Designing a nanobody against a HAD family hydrolase

The target was a HAD family hydrolase from Chloroflexota, possibly a single domain of the full protein, and the binder was a nanobody (VHH).

Target sequence: MNIYFDCDYTLITWDGKLRPKVEDTFRKLKEDGHDIYVWSGVGIRWLEVRRHNLEQYVTDCFHKPLFDYERKMQEFGIDPRPDIIVDDYLEITRFFGGIRITPYVYEKLDDRDMDKVYQFISSVSSNQRPDFTLNS

Starting nanobody: QVQLVESGGGLVRTGGSLRLSCAASGSTLSIAAAKWYRQAPGLQREWIATIVGRGYVSYASSVEGRFTGSRENEETVYLYLNNLEPEDTAVYYCEVITTEDLDSYWGQGTQVTVSS

Computed backbone of the complex, before any changes:
């Protein structure tokens, strides 16, 4: 799958500190055969990807559409299309389909939301039997 | 409170078609992924399709080419069952994983019966 991650408050804090488990999650996703993309409303964030030594896992970086998503996808030359996105902003995750992640604004070393991201992607990309967790 | 409602099951003849739907109610939730399963009497539950995001769909080999999954909108997915055979007789279940909380939700199932 083609997996798009937002940068600010998804991968990094307001001051650029990496969210826990990002590298581990990216490594496991690449091992599972996925392609990883980073996009941001600020611009093309290769500098942040390199700053955190993530460039080996990231296939490309794009400018993120903030509105008029289909037209902006074409205007910004975003290819391939997202199969799933990971973003702290609810409207875009509803539109593209994906994971609305809790915003990572300030450093929190016990944050484990990236493990939940990996578990979700692993479960939907596998044709294995799911865990039977029933609400009862 | 999230509720999933599967619908669209029923009795059809061999070679017939049905459209199953799975709708999440609870207003604020949207579907990040949906999985379709079926369970025939005396058999284990079988995975049949997964729908991710806006339209990434994968199928079990037993239904590929006959069944088509789609996401209608943020809250609803479909499974189109075509060229149905008696062996497709089962209770069909939808599992939904939501964008907002990543929790897994299940419906009660919808019966599909294919007569010869």
């Amino acid at each position: 799958m083609n997996i798009y991650f937002d940068c600010d408050y998804t991968l990094i804090t307001w001051d650029g500190k990496l969210r826990p488990k990002v590298e581990d999650t990216f490594r496991k996703l690449k091992e599972d055969g996925h392609d990883i993309y980073v996009w941001s409303g600020v611009g093309i964030r290769w500098l942040e990807v390199r700053r955190h030594n993530l460039e080996q896992y990231v296939t490309d970086c794009f400018h993120k559409p903030l509105f008029d998503y289909e037209r902006k996808m074409q205007e910004f030359g975003i290819d391939p299309r997202p199969d799933i996105i990971v973003d702290d902003y609810l409207e875009i995750t509803r539109f593209f389909g994906g994971i609305r992640i809790t915003p990572y604004v300030y450093e929190k070393l016990d944050d484990r939301d990236m493990d939940k991201v990996y578990q979700f992607i692993s479960s939907v990309s596998s044709n294995q039997r799911p865990d039977f967790t029933l609400n009862s | 409170q999230v509720q999933l409602v599967e619908s669209g099951g029923g009795l059809v003849r061999t070679g017939g078609s049905l459209r199953l739907s799975c709708a999440a109610s609870g207003s604020t939730l949207s579907i990040a992924a949906a999985k379709w399963y079926r369970q025939a009497p005396g058999l284990q539950r079988e995975w049949i399709a997964t729908i991710v995001g806006r339209g990434y769909v994968s199928y079990a080999s037993s239904v590929e080419g006959r069944f088509t999954g789609s996401r209608e909108n943020e809250e609803t997915v479909y499974l189109y069952l075509n060229n149905l055979e008696p062996e497709d007789t089962a209770v069909y279940y939808c599992e939904v994983i939501t964008t907002e909380d990543l929790d897994s939700y299940w419906g009660q199932g919808t019966q599909v019966t294919v007569s010869s």

Residues are numbered sequentially along each chain, not by an antibody scheme. All structures and changes in binding described here were predicted by computation, and none was measured.

The site on the target included two helical stretches, one carrying Leu90, Thr93, Arg94, Phe95 and Phe96, the other Phe120, Val124, Asn127 and Gln128. The target's strands contributed Ile84 and the run from Gly98 to Arg100, and its loops supplied Met1, Asp83 and Gly97. The starting nanobody met this mixture of hydrophobic and polar groups with all three of its binding loops, CDR1 to CDR3, and with part of its framework. Each variant was made from the baseline, meaning the best design up to that point, and compared with it.

1. Ala33 to Ser in CDR1 was combined with Gly53 to Ser and Tyr56 to Arg in CDR2, and the variant ranked far lower. In the baseline, Ala33 lay against the target's Phe120 and Val124, Gly53 skimmed its Asp83, Phe96 and Gly97, and Tyr56 rested on its Met1 and Asp83. The variant could not be placed reliably on the target, so there were no new contacts to interpret, and the loss could not be assigned to any one mutation.

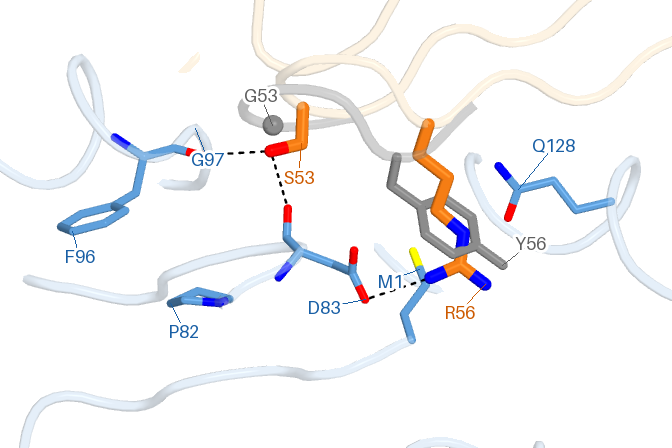
Tyr56 to Arg and Gly53 to Ser, with old side chains in gray, new ones in orange, and target residues including Met1, Asp83, Phe96 and Gly97 in blue. The close-ups each come from a single predicted structure, whose polar contacts are dashed; the text goes by what most predictions agree on, which may be fewer bonds.

2. Thr28 to Asp, in CDR1, left the ranking about the same. The threonine had used its backbone to hydrogen bond with the target's Arg94, whereas the aspartate formed a salt bridge with that residue. Pairing charges at a protein surface often gains little, because both partners must give up some water, and that may have applied here. The starting design remained the baseline.

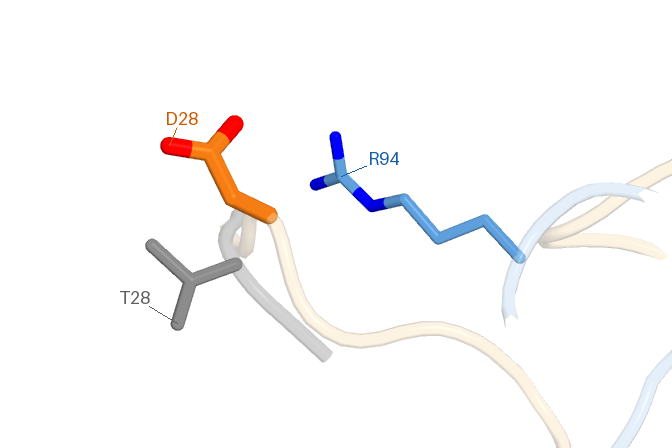
Thr28 to Asp, beside the target's Arg94.

3. Thr28 to Asp, Ser58 to Thr and Thr99 to Ala together outperformed the baseline in silico. Asp28 only grazed the target's Leu90 and Arg94, and position 58, in CDR2, had no consistent contact before or after. In CDR3, Ala99 kept the main-chain hydrogen bond to the target's Arg100 but packed against its Ile99 instead of its Gly98. Elsewhere, the nanobody's Ala33 lost contact with target Val124. A smaller residue at 99 may have fitted the target's strand more comfortably, although this variant did not separate the mutations. All three were carried into the new baseline.

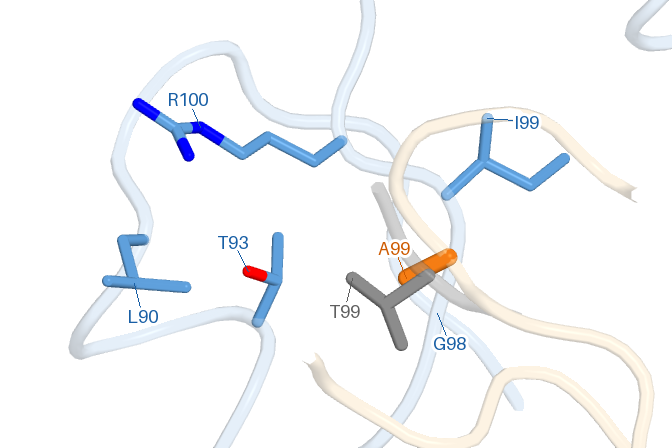
Thr99 to Ala, with the target's Leu90, Thr93, Gly98, Ile99 and Arg100.

4. With Asp28 to Thr, Ala33 to Val and Tyr56 to Asn, the design ranked far lower. The first mutation restored the starting residue, the second added bulk facing the target's Phe120, and the third removed the aromatic ring that had covered the target's Met1 and Asp83. No dependable arrangement of the complex emerged, so crowding at 33 and lost packing at 56 were only possible explanations.

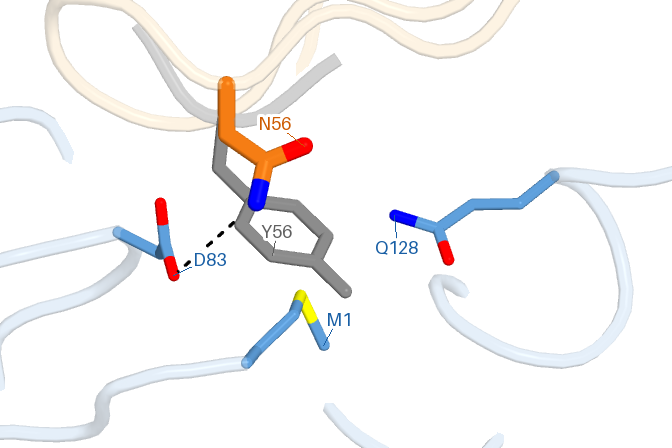
Tyr56 to Asn, near the target's Met1, Asp83 and Gln128.

5. Leu29 to Ala, in CDR1, made no appreciable difference in silico. The leucine's backbone had hydrogen bonded to the target's Arg94, while the alanine had no lasting contact. Other interactions appeared: the nanobody's Lys35 bonded to the backbone of target Ser123, and its Arg54 and Glu100 formed salt bridges with target Glu70 and Arg100, respectively. These gains may have offset the loss, and the baseline kept its leucine.

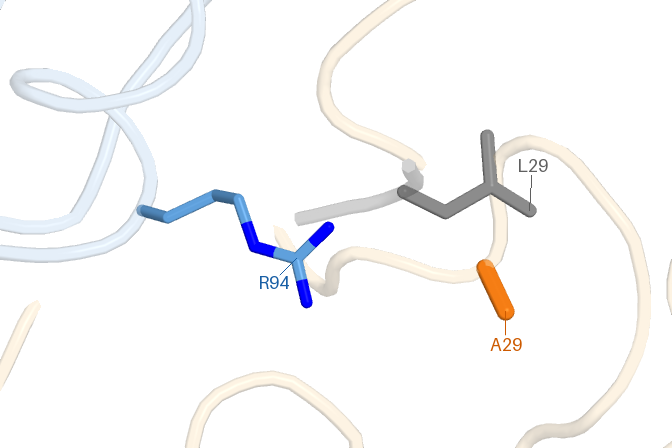
Leu29 to Ala, shown with the target's Arg94.

6. When Ala33 to Val was made alone, the modelled interface deteriorated. Alanine had touched the target's Phe120, and valine reached both that residue and Val124. The contacts themselves therefore did not explain the decline. One possibility was that a branched side chain was too bulky for a position lying so close to the target's helix, even though its hydrophobic chemistry matched the surface.

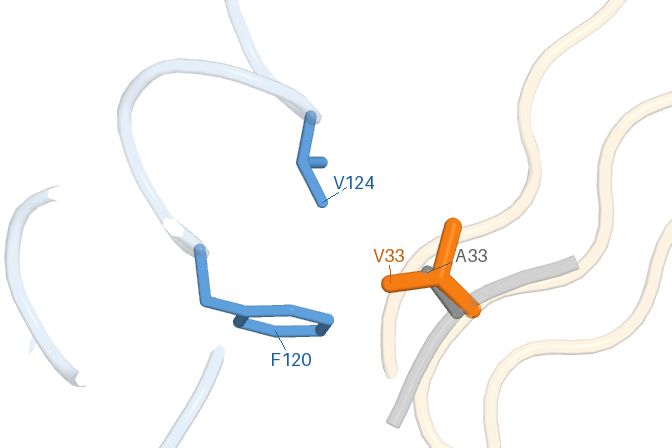
Ala33 to Val, facing the target's Phe120 and Val124.

7. Glu100 to Tyr, in CDR3, ranked about level with the baseline. The glutamate had lain along the target's Arg100, and the tyrosine leaned on the target's Leu90 instead. In CDR1, Asp28 gained a salt bridge to target Arg94 as Leu29 lost its backbone bond to the same residue. This looked like an exchange of interactions of similar worth, and the mutation was not kept.

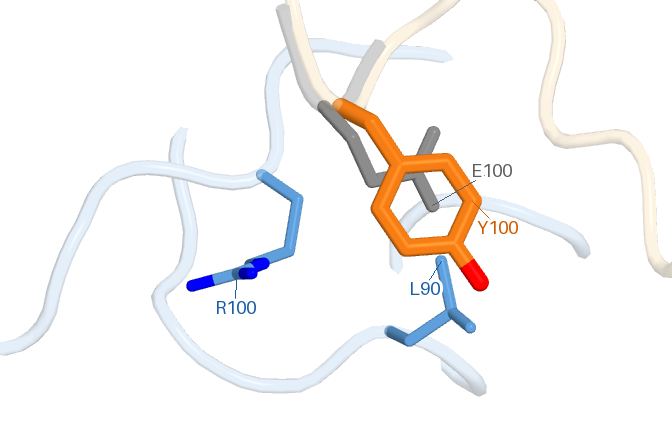
Glu100 to Tyr, with the target's Leu90 and Arg100.

8. Thr50 to Arg, in CDR2, underperformed in silico. The arginine preserved the threonine's contact with the target's Val124 and added hydrogen bonds to the target backbone at Val124 and Ser126. Those bonds presumably did not repay the cost of confining a long, flexible, charged side chain beside a hydrophobic residue. Thr50 stayed in the baseline.

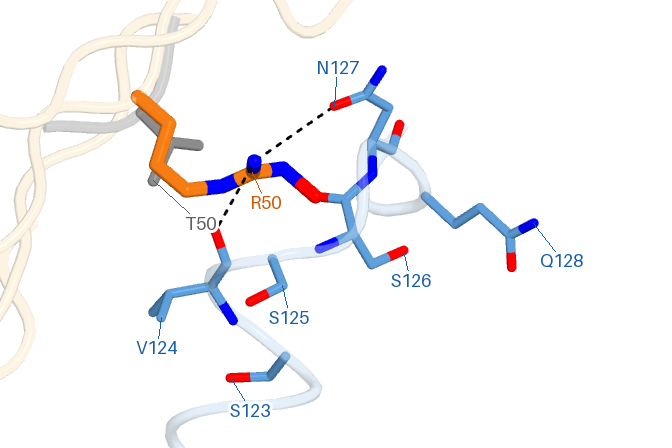
Thr50 to Arg, alongside the target segment from Ser123 to Gln128.

9. After Leu29 to Pro, the ranking was essentially unchanged. Like alanine, proline gave up the backbone hydrogen bond to the target's Arg94 and made no persistent contact of its own, while the neighbouring Asp28 picked up a salt bridge to that arginine. Tolerance of two such different replacements suggested that the leucine side chain contributed little, but neither displaced it from the baseline.

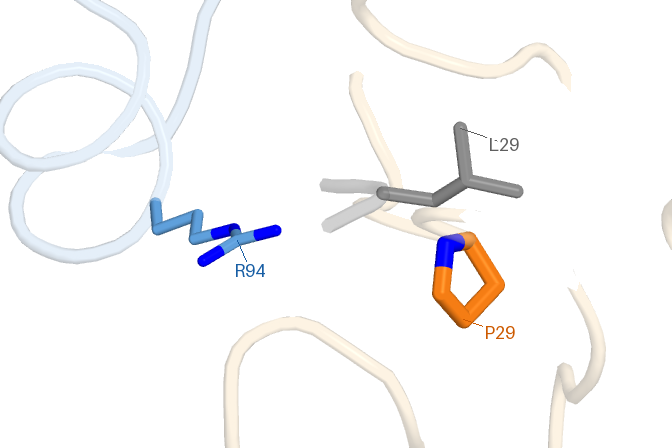
Leu29 to Pro, near the target's Arg94.

10. Ala99 to Arg ranked lower. The main-chain bond to the target's Arg100 survived, but the residue left target Ile99, spread over the target's Leu90, Thr93 and Arg94, and bonded to the backbone of its Thr93 and Gly98. The nanobody also shifted on the site. Its Lys35 and Glu100 gained polar contacts, while its Leu29, Val52 and Tyr56 lost their respective contacts with target Arg94, Met1 and Asp83. Accommodating the large side chain apparently disturbed the fit well beyond CDR3.

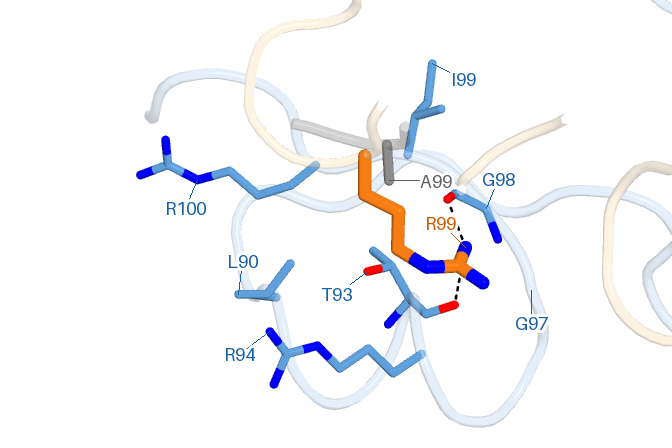
Ala99 to Arg, with target residues including Leu90, Thr93, Arg94, Gly98 and Arg100.

11. With Tyr56 to Glu, the modelled interface deteriorated sharply. A ring that had packed against the target's Met1 and Asp83 gave way to a negative charge close to that same aspartate. The nanobody's Val52 also lost target Met1, and in CDR1 the bonding to target Arg94 passed from Leu29 to Asp28. Charge repulsion combined with lost packing was the likely cause, and Tyr56 was retained.

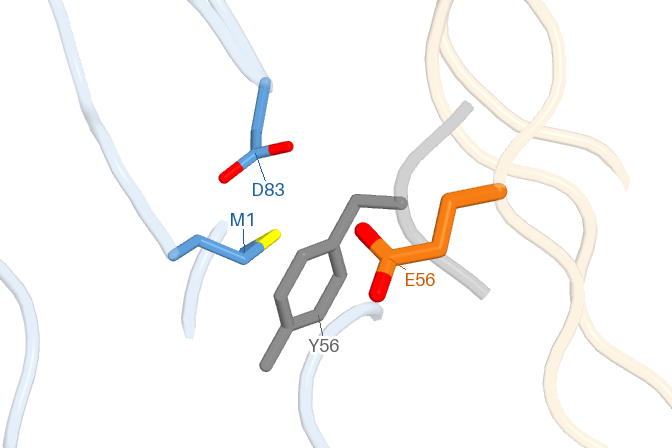
Tyr56 to Glu, next to the target's Met1 and Asp83.

12. Arg54 to Tyr, in CDR2, improved the modelled interface. The arginine had lain over the target's Phe95 and Phe96 and hydrogen bonded to the backbone of each. The tyrosine packed against the target's Phe96 and Gly97 and bonded to the backbone of its Arg94. An uncharged ring probably suited this aromatic patch better, providing a flat hydrophobic face while remaining able to form a hydrogen bond. This variant became the baseline.

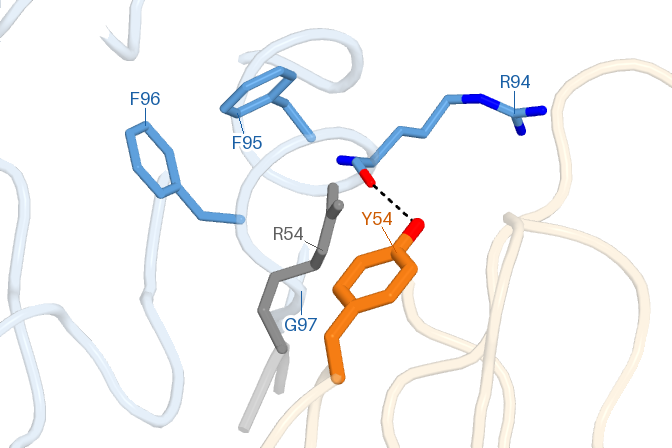
Arg54 to Tyr, with the target's Arg94, Phe95, Phe96 and Gly97.

13. Glu100 to Ile ranked higher. In the current baseline the glutamate touched the target's Leu90 and Arg100, and isoleucine kept both partners. Around it, the nanobody's Asp28 gained packing with target Leu90, its Ser30 a hydrogen bond with target Thr93, and its Ala99 renewed packing with target Ile99. An aliphatic side chain plausibly matched the leucine and the hydrocarbon stem of the arginine. Since tyrosine had been neutral on an earlier baseline, shape seemed to matter as well as the removal of charge. Ile100 was carried forward.

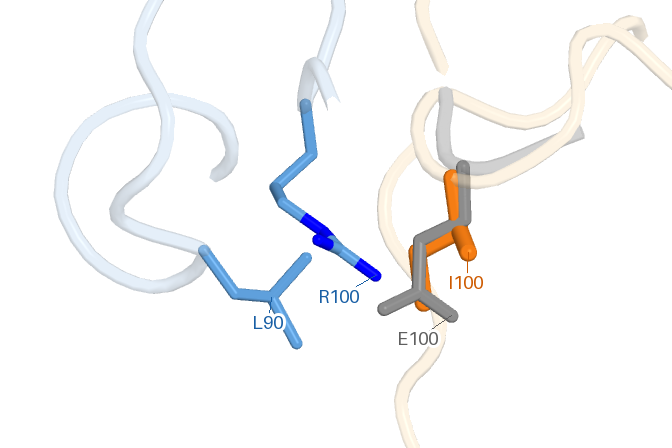
Glu100 to Ile, beside the target's Leu90 and Arg100.

14. The variant with Ile97 to Val, in CDR3, underperformed the new baseline in silico. Both side chains contacted the target's Phe120, but valine is one carbon smaller and probably covered the ring less fully. The nanobody's Asp28 also lost its packing with target Leu90. Even this conservative trimming carried a predicted cost, so isoleucine stayed.

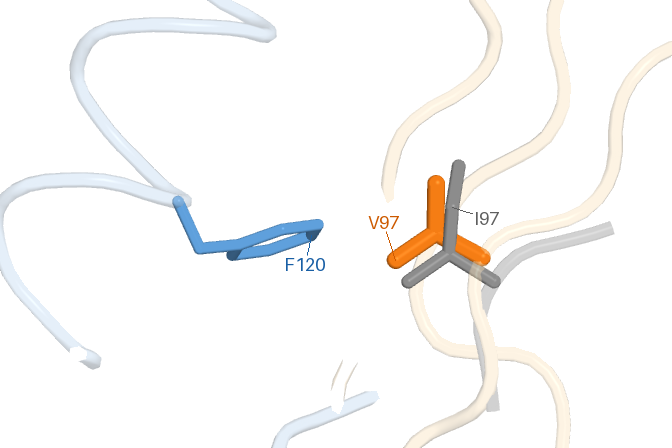
Ile97 to Val, facing the target's Phe120.

15. Gly53 to Asp ranked far below the baseline. The glycine had made only glancing contact with the target's Asp83 and Gly97, and the variant gave no trustworthy model of the complex. An aspartate here might have lacked room, repelled the target's Asp83, or strained a loop conformation that glycine adopts easily. Whatever the reason, having little contact had not made this position free to vary.

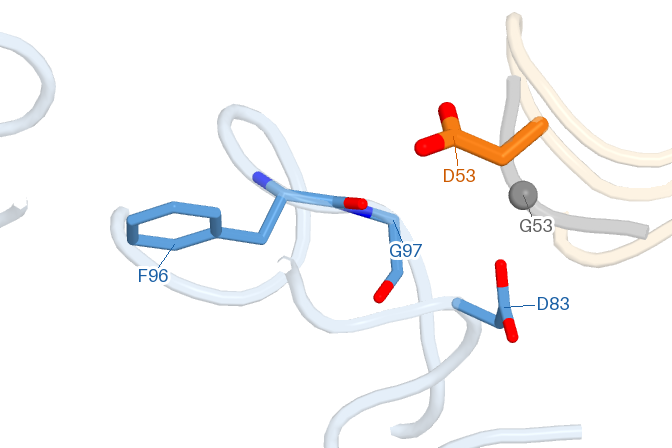
Gly53 to Asp, near the target's Asp83, Phe96 and Gly97.

16. Ala99 to Asn caused a large deterioration in the modelled interface. The asparagine kept the main-chain bond to the target's Arg100 but exchanged packing on target Ile99 for a hydrogen bond to target Thr93. In CDR1, Asp28, Ser30 and Ala32 lost their respective contacts with target Leu90, Thr93 and Phe120, although Ala33 and Lys35 gained contacts around target Val124. The asparagine may have competed with Ser30 for its partner and unsettled that loop. Size alone was an incomplete explanation, because the larger arginine had cost less on an earlier baseline.

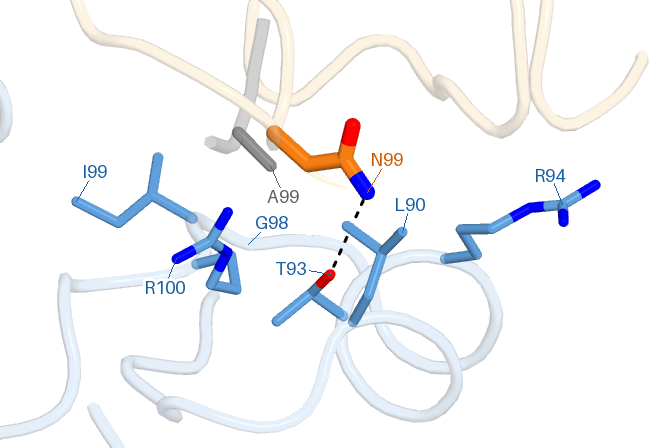
Ala99 to Asn, with target residues including Thr93, Gly98, Ile99 and Arg100.

17. The combination of Ala33 to Pro, Tyr54 to Leu and Tyr56 to His underperformed by a wide margin in silico. Pro33 touched the target's Val124 as well as its Phe120. Leu54 still met the target's Phe95 and Phe96 but lacked the tyrosine's contact with Gly97 and its bond to the Arg94 backbone. His56 hydrogen bonded to target Asp83, giving up packing on the target's Met1, Asp83 and Gln128 and a bond to that glutamine. The nanobody moved, gaining further contacts at target Asp83 while its Ser30, Ala32 and Thr50 lost contacts elsewhere. No single mutation could be blamed, and none was kept.

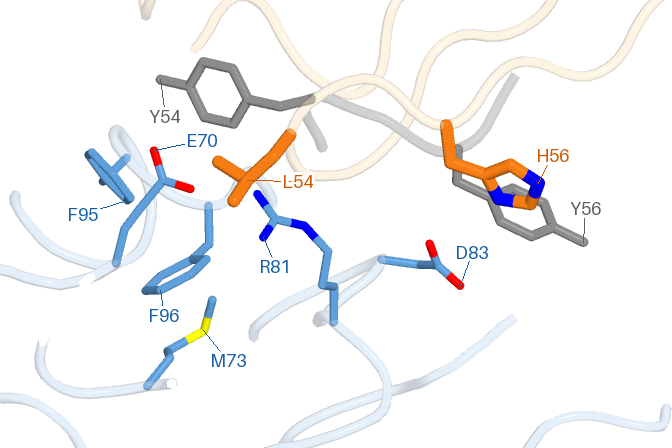
Tyr54 to Leu and Tyr56 to His, with the old nanobody laid onto the new pose and target residues including Asp83, Phe95 and Phe96.

18. Tyr54 to Arg, Ala99 to Thr and Ile100 to Glu restored three starting residues, and the design ranked far lower. Arg54 resumed its bonds to the backbone of the target's Phe95 and Phe96. Thr99 sat against the target's Thr93 and Gly98 instead of its Ile99, and Glu100 scarcely reached the target's Leu90 and Arg100. The nanobody's Asp28 and Arg71 gained hydrogen bonds to target Arg94, but Asp28 lost target Leu90 and Ser30 lost target Thr93. The result agreed with the earlier gains without showing each position's share.

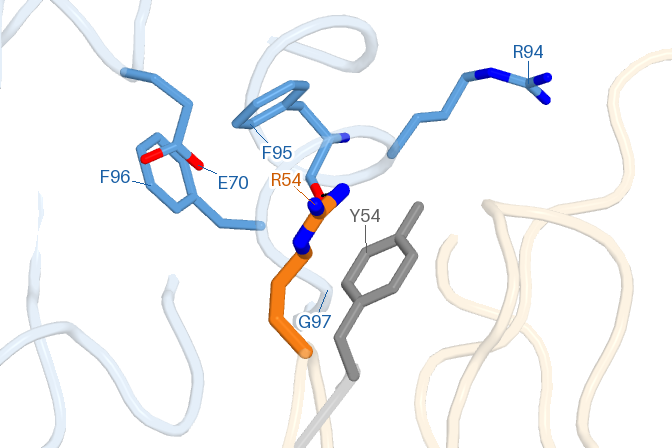
Tyr54 to Arg, with the target's Glu70, Arg94, Phe95, Phe96 and Gly97.

The best design overall was variant 13, which carried Thr28 to Asp, Arg54 to Tyr, Ser58 to Thr, Thr99 to Ala and Glu100 to Ile. It ranked far higher than the starting nanobody, and its interface was predicted with confidence.

Final nanobody: QVQLVESGGGLVRTGGSLRLSCAASGSDLSIAAAKWYRQAPGLQREWIATIVGYGYVTYASSVEGRFTGSRENEETVYLYLNNLEPEDTAVYYCEVITAIDLDSYWGQGTQVTVSS

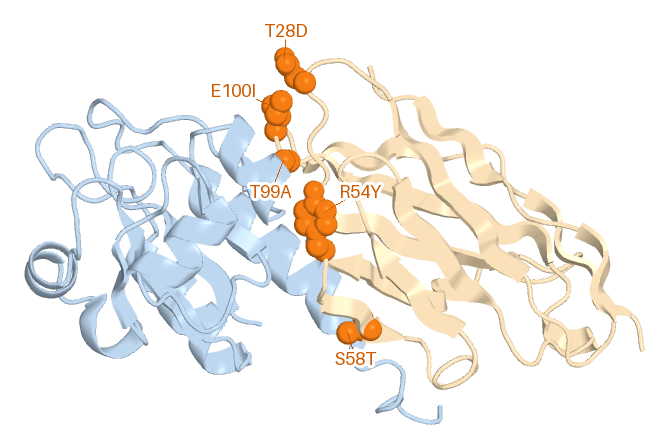
The whole final complex, with the target in pale blue, the nanobody in pale orange, and the side chains that differ from the start as orange spheres.

For this target, the predictions favored closely fitted, largely hydrophobic packing carried by CDR2 and CDR3. In CDR2, that meant a tyrosine at 54 over the target's Phe95, Phe96 and Gly97, another at 56 against its Met1, Asp83 and Gln128, glycine at 53, and the compact Thr50 and Val52 on target Val124. In CDR3, it meant isoleucine at 97 on target Phe120, isoleucine at 100 on target Leu90 and Arg100, and a small alanine at 99, where the two main chains hydrogen bonded. In CDR1, alanine was preferred at 33, whereas position 29 tolerated change. Asp28 and Thr58 both touched the target in the final model, but neither was shown to help alone.

The predictions disfavored acidic residues at nanobody positions 53 and 56, near the target's Asp83, along with arginine at 50, extra bulk at 33 or 99, and a smaller side chain at 97. Added hydrogen bonds and salt bridges often brought no predicted gain, so the better guide was a side chain whose size and shape matched the surface it faced.